The target was a monooxygenase from Pseudomonadota.

Target sequence: MAQLVSITLQDTNDGRMIADAIRQDNPGVETLSMPGALKLDRAGDLVIRASTVSEKLGREWDPQEIHMTMISMAGNLDEDDDYFALSWNR

Starting minibinder sequence: SNYLEFEELVEYVLEGIIYVFDVIQKDHKKVRFSYNPKERFKDLLYSLVEYYAKELGVEDEEIIEEVYEFLAERIDAMFDKFIEILENN

Backbone model:
């Protein structure tokens, strides 16, 4: 069974739009809603694309900005100007 | 009456923080936090105060601010304890 990657976001407008972008680009991702927070889990890997998030927010979004919204993550991080990605690539 | 609303709101917010920590703890083996994790937990605190004030019908802004300030003064200790728990598992 593929191990889950996970990201936990603040339940703010930005957090909800980032979550929408994740759901658009990562088929099969599951969302757990909590008071104040959203946890997104996916088997194997998960990618957050700057272009999709920018579309949802209606402004330019740099993947480094995720640290203003992210509470925690689980997975090996692969980060670039265009994306923020988590995987268990071992 | 003001004390009852204050105390009830504090209790609900603390339970909410604990719930979020418990969910995150399930990922404990490679959980990593943002660059400024205490600031992100203060942001969560603010969101929870707003959420539970609405749920409980607490409308007095002075009470809401007092709850936030009370818990914000203690957030460093709560976060440090949470990290200690994660590192010991």

All structures and binding outcomes described here were predicted by computation, and none was measured.

The first mutant combined the binder changes R32L and L44D and scored far below the starting design. Binder R32 had paired with target M73 through a backbone hydrogen bond, while L44, on the binder's second helix, had rested against target G36 and I71. The mutant could not be placed reliably. Burying a carboxylate against that nonpolar patch was a plausible cost, although the changes were not separated.

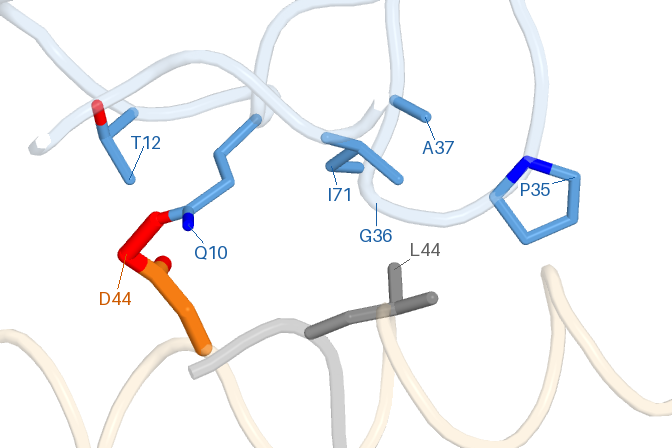
L44D near target Q10, P35, G36 and I71, with the old side chain gray, the new one orange and target residues blue. Throughout, dashed lines are the polar contacts of just the one model drawn; the discussion ignores those that don't recur across predictions.

R32K alone, in the loop between the binder's first and second helices, left the score essentially unchanged and was not kept. Lysine reproduced both the backbone hydrogen bond and the packing with target M73, neither of which apparently needed arginine's guanidinium group.

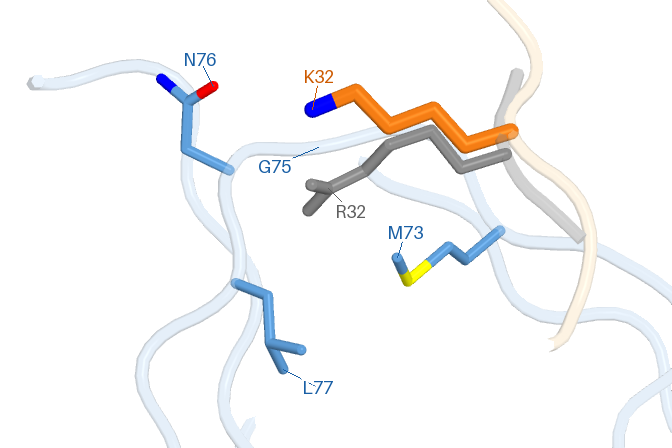
R32K beside target M73, G75, N76 and L77.

Y19I with D27L was predicted to impair binding severely. Y19, on the binder's first helix, had covered target M34 and P35, and binder D27 in the loop had formed a salt bridge with target K39. No dependable complex emerged, so the loss of the aromatic face, the charge or both could have been responsible.

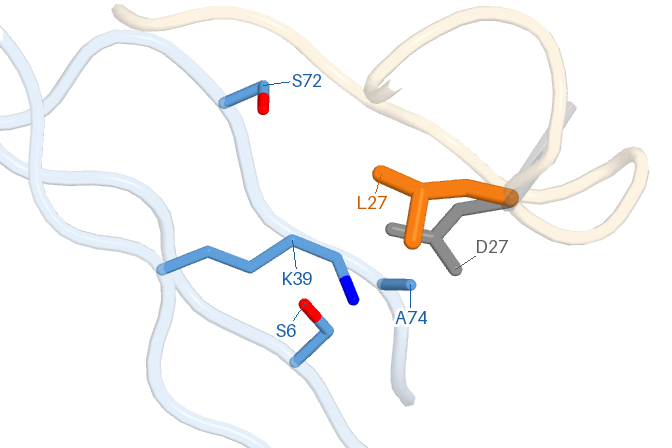
D27L among target S6, K39, S72 and A74.

With R40E, on the binder's second helix, the modelled interaction became much weaker. The arginine had lain against target M68 and donated hydrogen bonds to the backbone of target H67 and M68. Glutamate cannot donate to carbonyl oxygens, which offered a likely explanation, though the mutant's position on the target was uncertain.

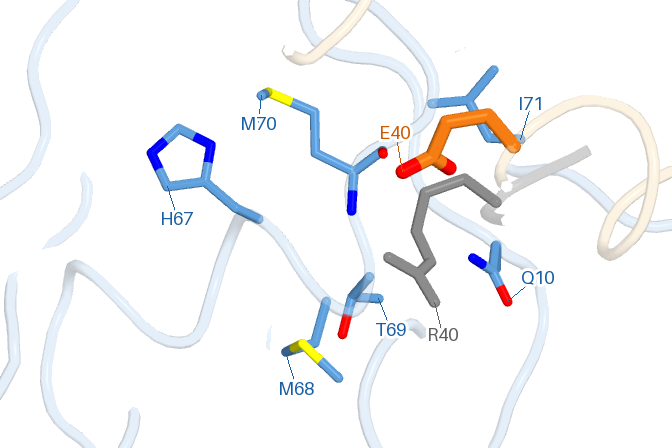
R40E with target Q10 and the stretch from H67 to I71.

The L44M mutant was inferior by the score. Methionine still touched target G36 and I71, but the hydrogen bond from this position's backbone to target Q10 disappeared, as did the contact of binder I24 with target S72. An unbranched, more flexible chain may have seated the helix less precisely than leucine did.

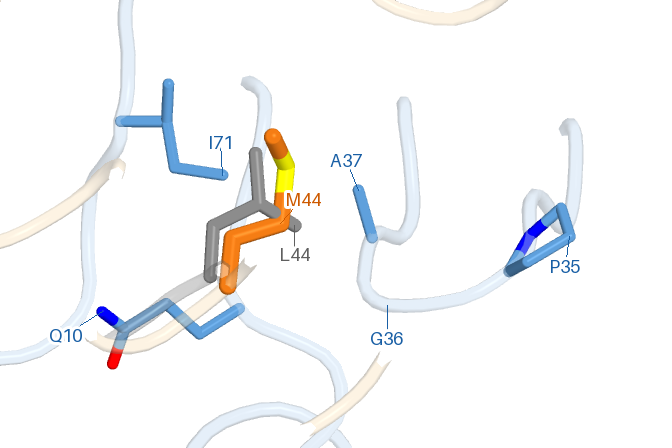
L44M facing target Q10, P35, G36, A37 and I71.

F33W and L44Y together scored far below the parent sequence, which was still the starting design. Tryptophan in the binder loop kept the contact with target S72 and added I71. Tyrosine spread onto target Q10 and A37 and hydrogen-bonded to the backbone of target P35. However, binder V23, R40 and F41 lost contacts with target L32, Q10 and I71, respectively. The larger rings seemed to gain local contact at the expense of the surrounding fit.

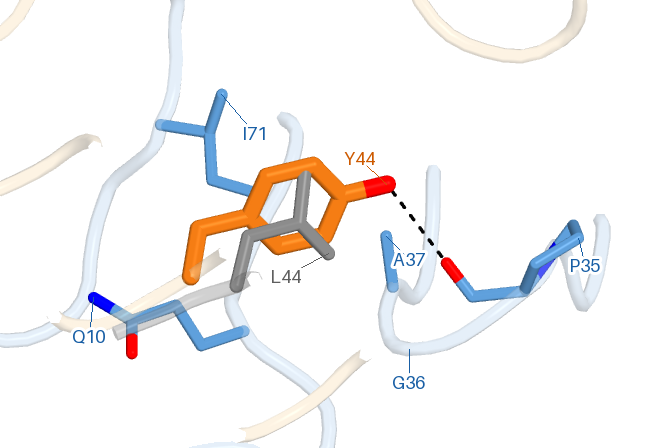
L44Y alongside target Q10, P35, G36, A37 and I71.

Pairing S34F with R40Q greatly weakened the modelled interaction. Binder S34 had nestled against target H67 and M70 and hydrogen-bonded to the M70 backbone, close to the segment held by binder R40. Phenylalanine lacks the hydroxyl, and glutamine lacks arginine's charge and reach. Without a trustworthy structure, their contributions could not be told apart.

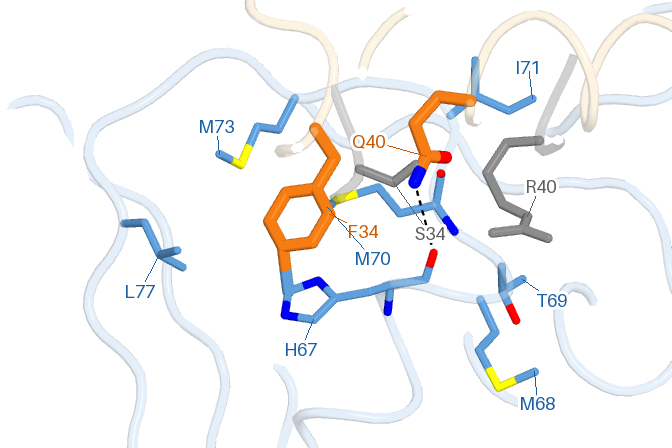
R40Q and S34F around target H67, M68, M70 and I71.

D27A with K30E, both in the binder loop, was predicted to impair binding. Alanine only grazed target K39, where aspartate had made a salt bridge, while glutamate leaned on target W88 as lysine had. Binder H28 picked up contacts with target L4 and A74. The missing ion pair was a plausible cause, but the charge reversal at position 30 could also have mattered.

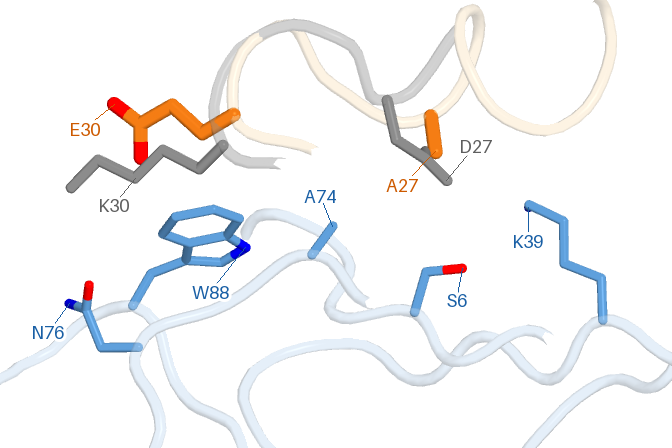
K30E and D27A near target K39, A74, N76 and W88.

The mutant carrying R40E and L44F was greatly inferior by the score. Glutamate hydrogen-bonded to target Q10 but no longer held the backbone of target H67 and M68. Phenylalanine covered target G36 and I71 without leucine's backbone bond to Q10, and binder I24 and F41 came away from target S72 and I71. Because R40E had been very costly alone, the result said little about phenylalanine itself.

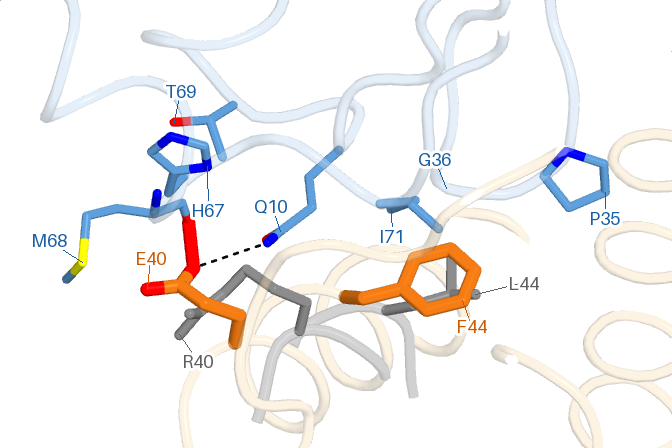
L44F and R40E with target Q10, G36, H67, M68 and I71.

F33D made the modelled interaction far weaker. The binder's phenylalanine had lain over target S72, and no convincing arrangement was found for the aspartate mutant. A short, strongly hydrated carboxylate was probably a poor substitute for a ring that could both cover the target and support the loop.

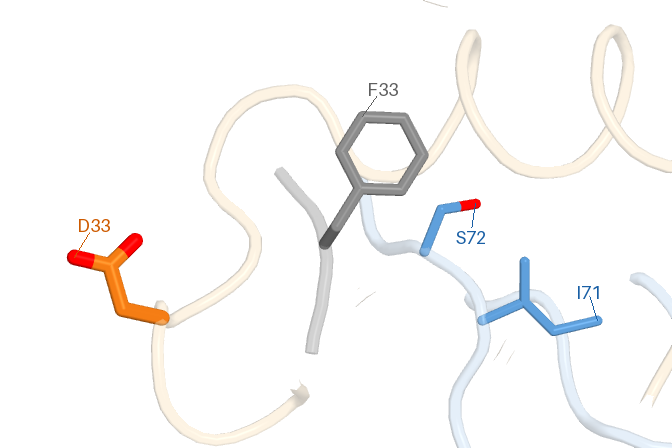
F33D near target I71 and S72, with the mutant superimposed on the earlier design's pose.

On its own, S34F scored far below the parent sequence. The complex was again poorly defined, but this change was evidently sufficient for a large loss without R40Q. The space that serine occupied beside target H67 and M70 was probably too tight for a phenyl ring.

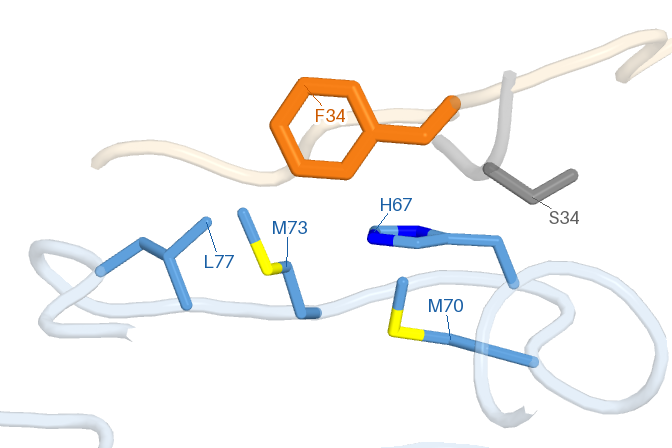
S34F among target H67, M70, M73 and L77.

R32K together with Y35K was predicted to improve binding, and this mutant became the parent sequence. Binder K32 preserved the contacts with target M73. Further along the loop, K35 kept tyrosine's hydrogen bond to target Q64 and its packing against target H67, and added a bond from its own backbone to H67. Since R32K alone had been neutral, the gain probably came from Y35K, perhaps because a slimmer side chain let the loop settle closer.

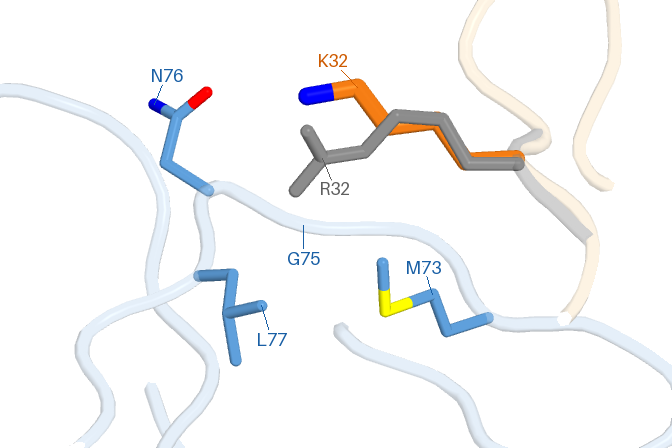
R32K next to target M73, G75, N76 and L77.

R40L was far inferior to the new parent sequence by the score. Leucine touched target I71 but gave up arginine's contacts with target Q10, H67 and M68. Binder K35 also lost its hold on target Q64 and H67, although binder I24 gained target T8. This suggested that arginine helped to position the neighbouring loop.

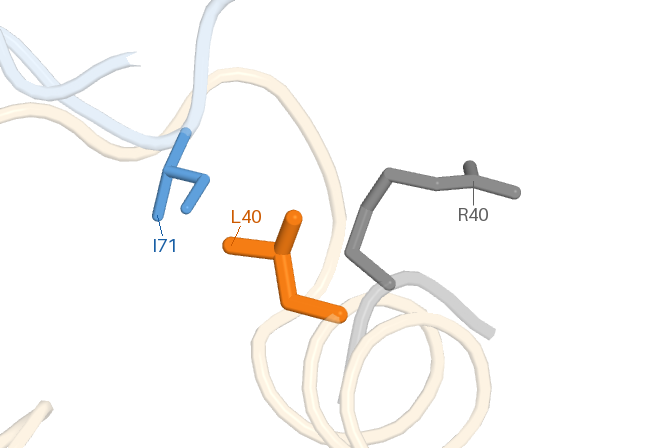
R40L beside target I71, with the old binder superimposed on the new pose.

V23W with K30Y scored about level with the parent sequence and was not carried forward. On the binder's first helix, tryptophan retained valine's contacts with target L32 and M34 but not K39, while tyrosine replaced lysine against target W88. Binder V20 and I24 reached target A37 and T8, and binder Y19 left target P35. These positions appeared to accommodate large rings without net benefit.

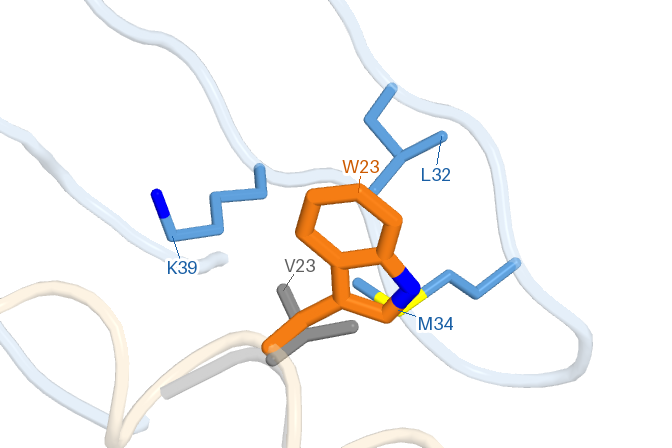
V23W facing target L32, M34 and K39.

The modelled interaction grew weaker with K35I and R40M. Isoleucine stayed against target H67 but lost the hydrogen bonds to it and to target Q64. Methionine, like leucine before it, met only target I71. Farther away, binder V23 left target L32 and K39, and the salt bridge from binder D27 broke. The contacts did not explain why this mutant suffered less than R40L.

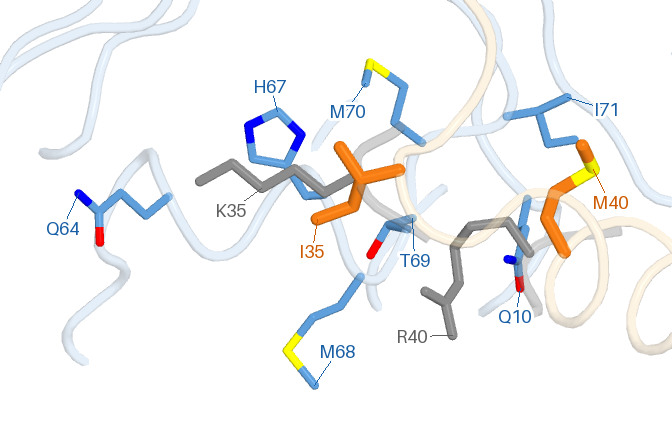
R40M and K35I near target Q10, Q64, H67, M68 and I71.

I24A combined with L44A was predicted to impair binding sharply. Binder I24 had contacted target S72 from the first helix, and binder L44 had covered target G36 and I71 from the second. The mutant had no reliable bound position. Trimming both side chains to methyl groups presumably removed too much nonpolar surface, though neither change was isolated.

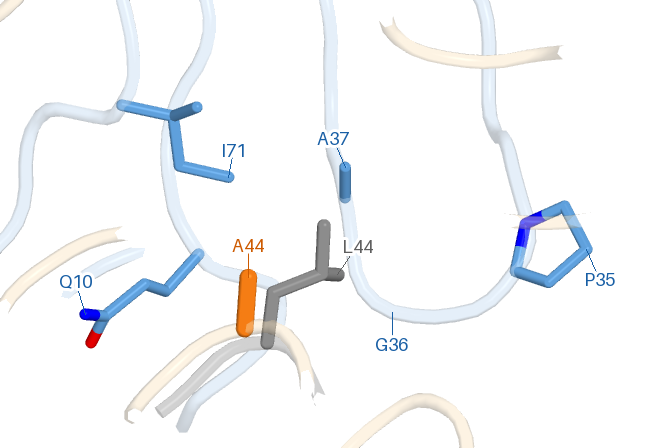
L44A opposite target Q10, P35, G36, A37 and I71.

S34P scored above the parent sequence and replaced it. In that parent, serine had touched target M70 and hydrogen-bonded to the backbone of target M70 and I71. Proline gave up those bonds and fitted against target H67, M70 and I71. Binder K32 gained a hydrogen bond to the backbone of target G75, and binder I24 met target T8, while binder V23 left target L32 and binder R40 lost its bond to the target H67 backbone. The serine hydroxyl was therefore dispensable. Proline's compact ring may have stiffened the loop while filling a space too small for phenylalanine.

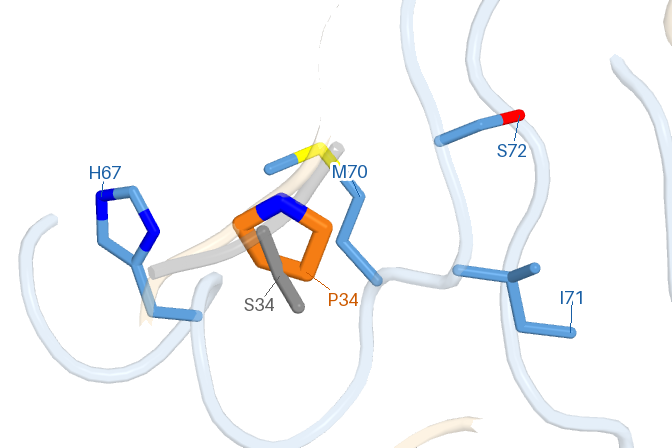
S34P beside target H67, M70, I71 and S72.

S47N, on the binder's second helix, made no appreciable difference to predicted binding, and the parent sequence was retained. Serine had scarcely reached target G36, whereas asparagine hydrogen-bonded to target Q10. Binder V23 and K30 regained target L32 and W88, binder I24 shifted from target T8 to S72, and binder H28 lost its packing and hydrogen bond with target S6. The gains and losses may simply have cancelled.

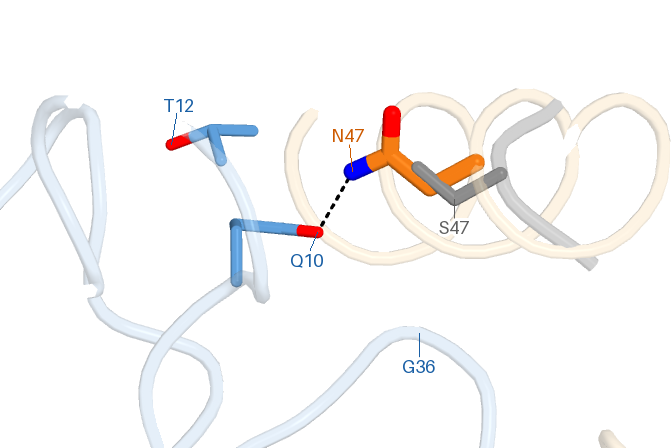
S47N near target Q10, T12 and G36.

The best design overall carried R32K, S34P and Y35K, and it scored far above the start with a confidently predicted interface.

Final sequence: SNYLEFEELVEYVLEGIIYVFDVIQKDHKKVKFPKNPKERFKDLLYSLVEYYAKELGVEDEEIIEEVYEFLAERIDAMFDKFIEILENN

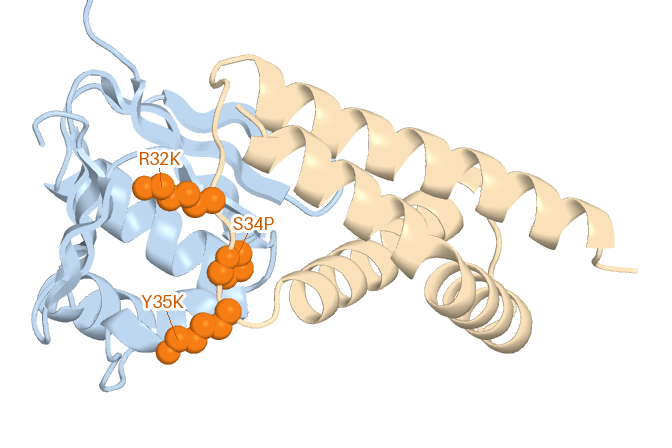
The whole final complex, with the target pale blue, the binder pale orange and the side chains changed by R32K, S34P and Y35K as orange spheres.

The predictions favored a binder whose loop lay closely along the target surface formed by Q64, H67 and M70 to G75. Binder position 32 accepted lysine or arginine, with its backbone paired to target M73. Position 33 fared best as phenylalanine, position 34 as a compact residue, preferably proline, and position 35 as lysine directed toward target Q64 and H67.

On the binder's second helix, the predictions favored arginine at 40 against target M68 and leucine at 44 against target G36 and I71, each with its backbone bonded to target Q10. Around them, the best model kept binder F41 on target I71, a cluster of binder Y19, L48, Y51 and Y52 on target P35, and binder D27 paired with target K39, although none of these was tested singly. The changes to avoid were acidic or nonpolar replacements of binder R40, aspartate at 33 and a bulky ring at 34. Every mutant that replaced binder L44 also scored lower, even the conservative change to methionine. Extra bulk at binder positions 23 and 30 and an added hydrogen bond at 47 were tolerated but brought no predicted gain.